Target, a bacterial PAC domain-containing protein: MKEKLLERFIPLVDFFAAIAGPHCEVVLHDVTNVESSIIAIRNGHISGRKVGGPLTDLGLKFLKEKLYQTQDAMVNYPARTKDGKPLRSSTFFIKDDHGELVGMLCVNVDLSTALQARKFIDDFIMNIDTDKKAQKTNLKDEFLEITNPSLEDLMSSLIEETIKQFNVPPERLSQEEKIEIVQKLNDKGFFLLKGAVTEVAKYLKTSESTIYRYLNNYKRRDEK

Starting binder, a 122-residue nanobody (VHH): EVQLLESGGGEVQPGGSLRLSCAASGSDFSDYPMSWYRQAPGKQREWVSVIGKNGATNYAESVKGRFTISRDNAKNTLYLQMSSLRAEDTAVYYCARPYIPGIVFLRGKYYWGQGTLVTVKP

The predicted pose of the binder on its target:
């Protein structure tokens, strides 16, 4: 049973949080229910997440692309919270005896305080212009993951990020652009979520049957 | 110390094929996933494909169905069979191995080869 395997990892959430400290959020996901995947969490205040929260945008991508098949973990990638806190994040893939993904153990280090401490030390020792350094650090980071605390936030974030690329309001999107949006969302694993079709139909101001039609056209291209 | 040496690059017409090789020196080749990356002129280096130690593979969407990654652990060699080549495939192709088996870093934690140039003539 996949649940019994994951139960062995629950104490590791507490263990890693204890040794890493209060700036380190540790999360255990059960990937069989992506809408409510968080089964254990410590220091969830960092992202505003709690038990019962959903998988992340990156977690959906891991499932869609099956990245766990070629690696055991991805570590130290840039992420952020919904409200913009920069994180250094890592994900360990928990696989069953057949190599199928059952869970993800995630570690998210809140960089906010560390960046403030570095600024303080730089100002204190060298009297250096830290505004350029702080902006340069923030400007260089492209975030790989957004840790949304609710399913509603996850869905809206994925849809809005995808629509934003077209630089027009949703009511001005052409049919071709709507098809492309649906294709991009599918590539991100959005349609693994229950209610995804309903939600994107709402944003694109069209019917669920239209969204299914757009997905079917994409599946013909995706078949190889 | 790990050294990676790519070969097999060259000029090819659109629709053509090339086979890239990466010879790895040192021990433990079979314990590591191996990857191909590429860098087109003026662009950032991008991931192309990966093969795990157990033979599982994954590909960037832009190359699926056209490229095939493989490995020969007895020869410590990684391969990339490229077919149906297009102008946008023109790039320097790099072989990459992570520092730690099973762990992927987004940036900066790979051993890299020197690269081999693939040019697809218009």

The site on the target ran from a helical stretch around E65 to T70, through a loop at Q71 and D72, into a strand from A73 to P78, with L144 nearby. The nanobody's CDR2 met the helical stretch, while CDR3 lay along the strand and formed backbone hydrogen bonds with it. Residues are numbered sequentially along each chain, not by an antibody scheme. All structures and binding effects here were predicted by a model, and none was measured.

The first candidate made the swap L106->W in CDR3, where leucine rested against target Y77, P78 and L144. Predicted affinity rose sharply, and this became the baseline, the best design so far and the parent of the next candidate. Tryptophan kept those partners and gained a backbone hydrogen bond with target V75, although binder V104 lost contact with target M74. The larger ring probably filled this surface better and seated the backbone against the strand.

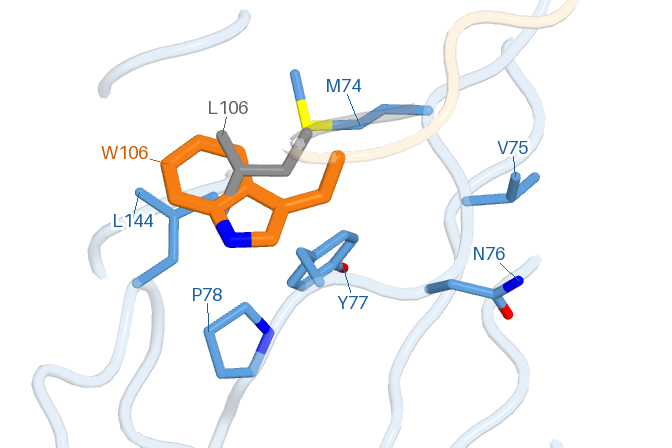
L106->W near target V75, Y77, P78 and L144, with the old side chain in gray, the new one in orange and target residues in blue. Dashes in these pictures mark polar contacts in a single prediction; the discussion ignores those that don't recur across predictions.

Next door, R107->D reversed the charge of a residue that only grazed target E142. Predicted affinity was essentially unchanged, and the baseline stood. Aspartate brushed target N76, and binder W106 picked up a contact with the same residue. One marginal contact seems to have been traded for another.

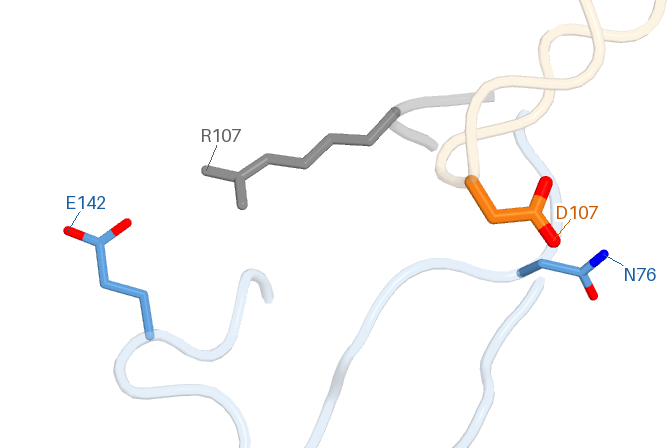
R107->D beside target N76 and E142.

In CDR2, N58->Y replaced an asparagine that hydrogen-bonded to the backbone of target E65. The swap was predicted to destabilize the complex severely. The binder shifted, and tyrosine lay against target K61 and M74, with binder W106 also reaching M74. The hydrogen bond was gone, and the ring was probably too bulky to sit where the small amide had.

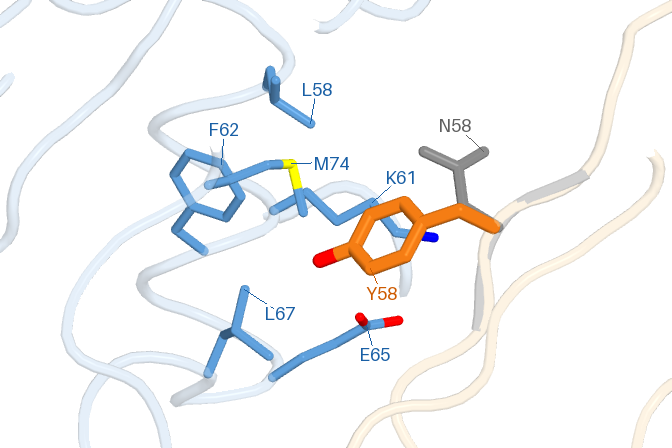
N58->Y near target K61, E65 and M74, with the old binder laid onto the new pose.

W106->P put proline in place of the tryptophan that covered target Y77, P78 and L144 and bonded to the V75 backbone. Predicted affinity fell. Proline touched target M74 and Y77, and binder R107 met target P78, but the bond to V75 was lost. Proline has neither a backbone NH nor much reach, and both shortcomings may have mattered.

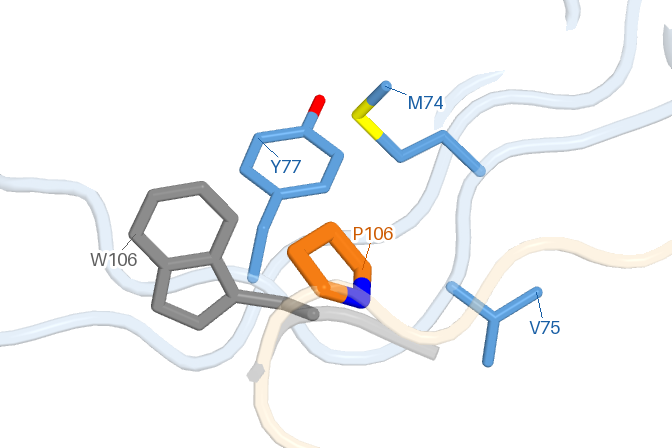
W106->P near target M74, V75 and Y77, with the old binder laid onto the new pose.

The CDR1 swap P33->L changed a proline that scarcely reached target T70. It was predicted to stabilize the complex and joined W106 in the baseline. Leucine packed against target Q71, suggesting that a longer nonpolar side chain closed a gap beside the target loop.

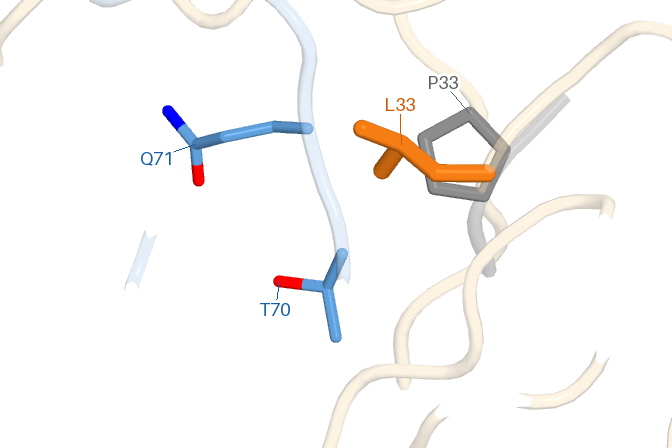
P33->L beside target T70 and Q71.

Back in CDR3, F105->L exchanged an aromatic ring lying on target V75 for a smaller aliphatic group. This candidate's predicted affinity fell. Leucine still touched V75, so the contacts alone did not explain the loss, though the ring may have covered the valine more fully.

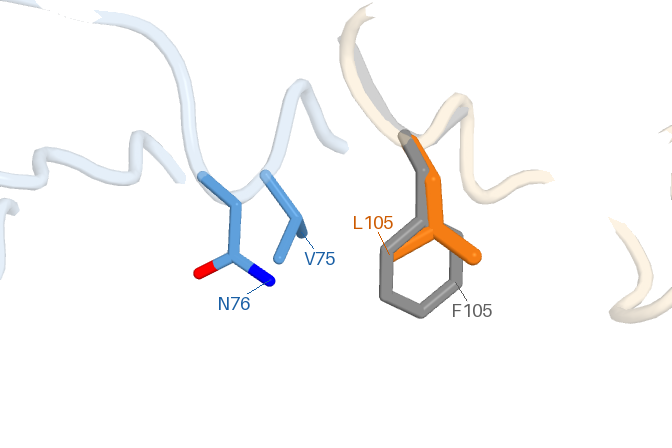
F105->L beside target V75 and N76.

G52->V added a branched side chain in CDR2, where glycine had made only glancing contact with target T70. A steep fall in predicted affinity followed. Valine hardly touched target Q69, while binder L33 came away from target Q71 and binder A56 from Q69. The added bulk probably kept those neighbors off the surface.

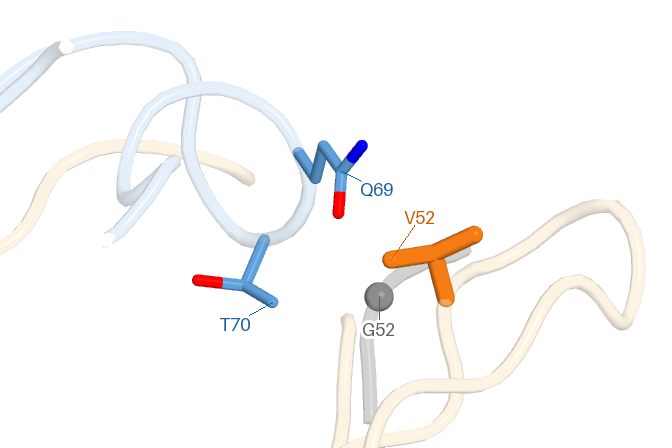
G52->V beside target Q69 and T70.

With L33 now present, W106->L restored the starting residue where tryptophan contacted target V75, Y77, P78 and L144. The reversal was predicted to destabilize the complex. Leucine held Y77 and P78 but lost L144 and the backbone bond to V75. A salt bridge that binder R107 made with target E142 in this baseline also disappeared. Again, the larger ring appeared to position this stretch of CDR3 better.

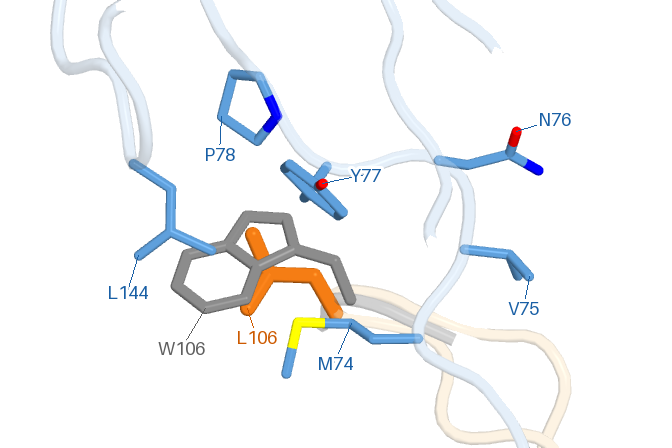
W106->L near target V75, Y77, P78 and L144.

G102->P altered the CDR3 glycine whose backbone hydrogen-bonded with those of target D72 and A73. Predicted affinity fell sharply. The candidate could not be placed reliably on the target, so its contacts were unknown. Proline restricts backbone angles and cannot donate a hydrogen bond, either of which could have disrupted the pairing.

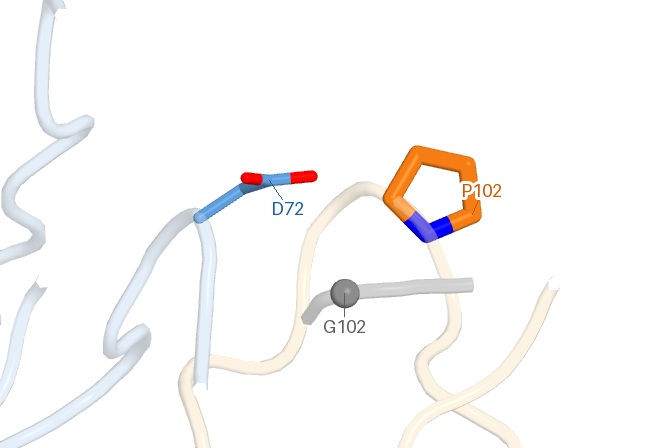
G102->P beside target D72, with the variant laid onto the earlier design's pose.

F105->S put a small polar residue where phenylalanine leaned on target V75. The model predicted a less stable complex. Serine only skimmed target V75 and N76. Together with the leucine result, this suggested that the position benefited from a large hydrophobic surface.

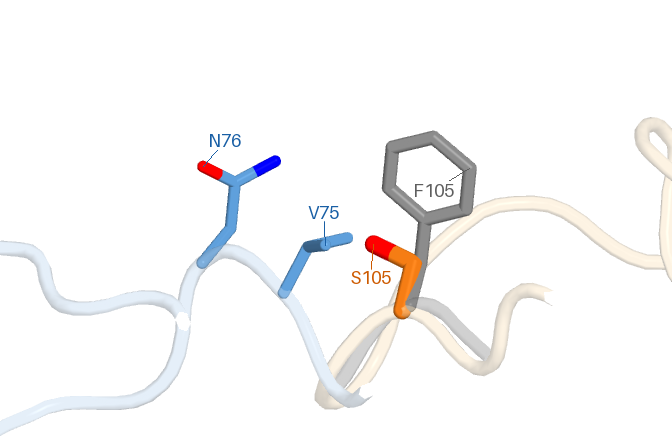
F105->S beside target V75 and N76.

V104->E introduced a charge into CDR3 at a valine that touched target Q71 and paired with the backbone of A73 and V75. Predicted affinity fell. Yet glutamate kept all of these contacts, added a hydrogen bond to Q71 and reached target M74. The contacts did not account for the result, but partly burying a carboxylate without a positive partner may have cost more than they returned.

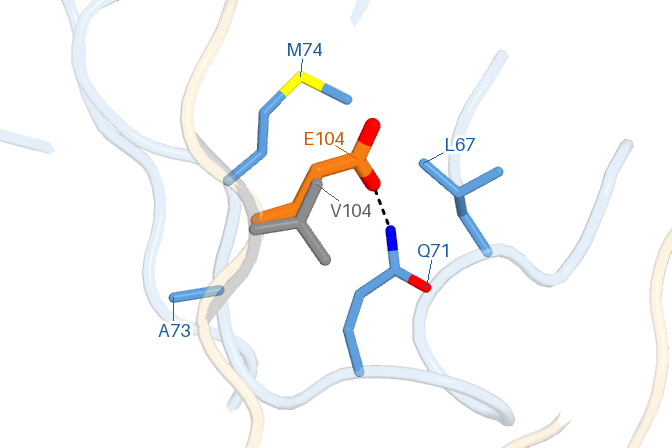
V104->E among target L67, Q71, A73 and M74.

W106->T placed a short, branched residue where the indole ring spanned target Y77, P78 and L144. This was predicted to destabilize the complex. Threonine touched target M74 and Y77 and hydrogen-bonded to the N76 backbone, but gave up P78, L144 and the bond to V75. Binder R107 also lost its salt bridge to target E142. Like leucine and proline, threonine was probably too small to stand in for tryptophan.

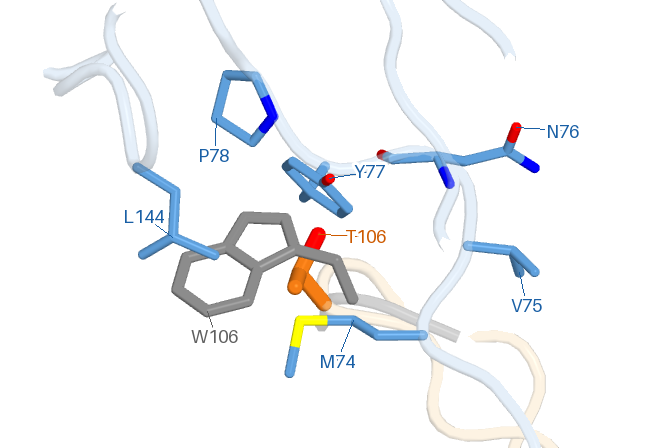
W106->T near target M74, N76, Y77, P78 and L144.

R107->D was then made on the baseline carrying L33, in which the arginine formed a salt bridge with target E142. Predicted affinity rose, and the swap was kept. Aspartate packed against target N76 and hydrogen-bonded to it, while binder N58 gained contact with target L67 and binder V104 with target M74. The same swap had been neutral before P33->L, when aspartate barely reached N76. L33 may have adjusted the fit enough for that bond to form, though the contacts did not show how.

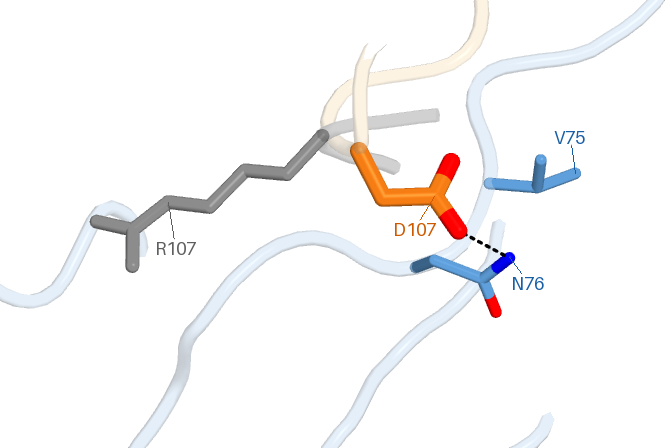
R107->D beside target V75 and N76, with the old binder laid onto the new pose.

I103->N replaced a CDR3 isoleucine resting on target V75 with a polar residue of similar size. The complex was predicted to be greatly destabilized, and no dependable binding pose emerged. A likely reason is that the amide could not supply the nonpolar cover that isoleucine gave V75.

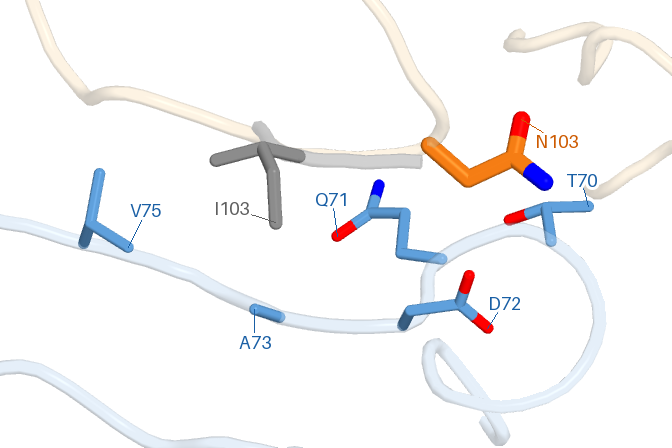
I103->N near target T70, Q71, D72, A73 and V75.

The best design overall was P33->L/L106->W/R107->D, with a confidently modelled interface and a predicted affinity far above that of the start.

Its sequence: EVQLLESGGGEVQPGGSLRLSCAASGSDFSDYLMSWYRQAPGKQREWVSVIGKNGATNYAESVKGRFTISRDNAKNTLYLQMSSLRAEDTAVYYCARPYIPGIVFWDGKYYWGQGTLVTVKP

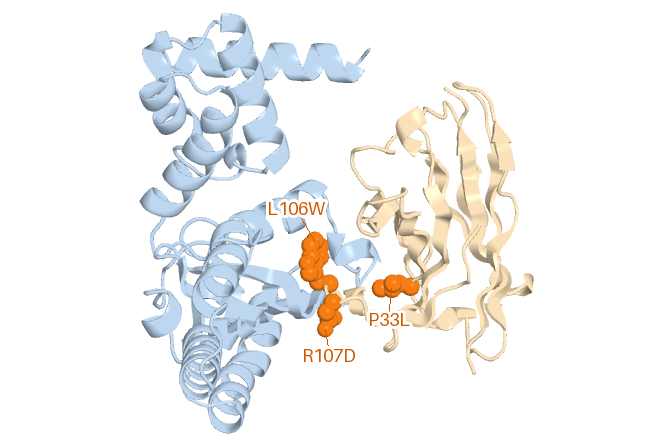
The whole final complex, with the target in pale blue, the binder in pale orange and the side chains of P33->L/L106->W/R107->D as orange spheres.

Against this target, the predictions favored a CDR3 that paired backbone to backbone with target D72, A73 and V75 and covered the strand with hydrophobic side chains. On the binder, that meant glycine at 102, nonpolar residues at 103 and 104, phenylalanine at 105, and tryptophan at 106 to span target Y77, P78 and L144. Leucine at binder position 33 added packing on target Q71, and with it in place, aspartate at 107 was favored as a partner for target N76. In CDR2, the model preferred the compact G52 and the hydrogen-bonding N58. It disfavored added bulk at those two positions, proline at 102 or 106, asparagine at 103, a negative charge at 104, and smaller side chains at 105 or 106.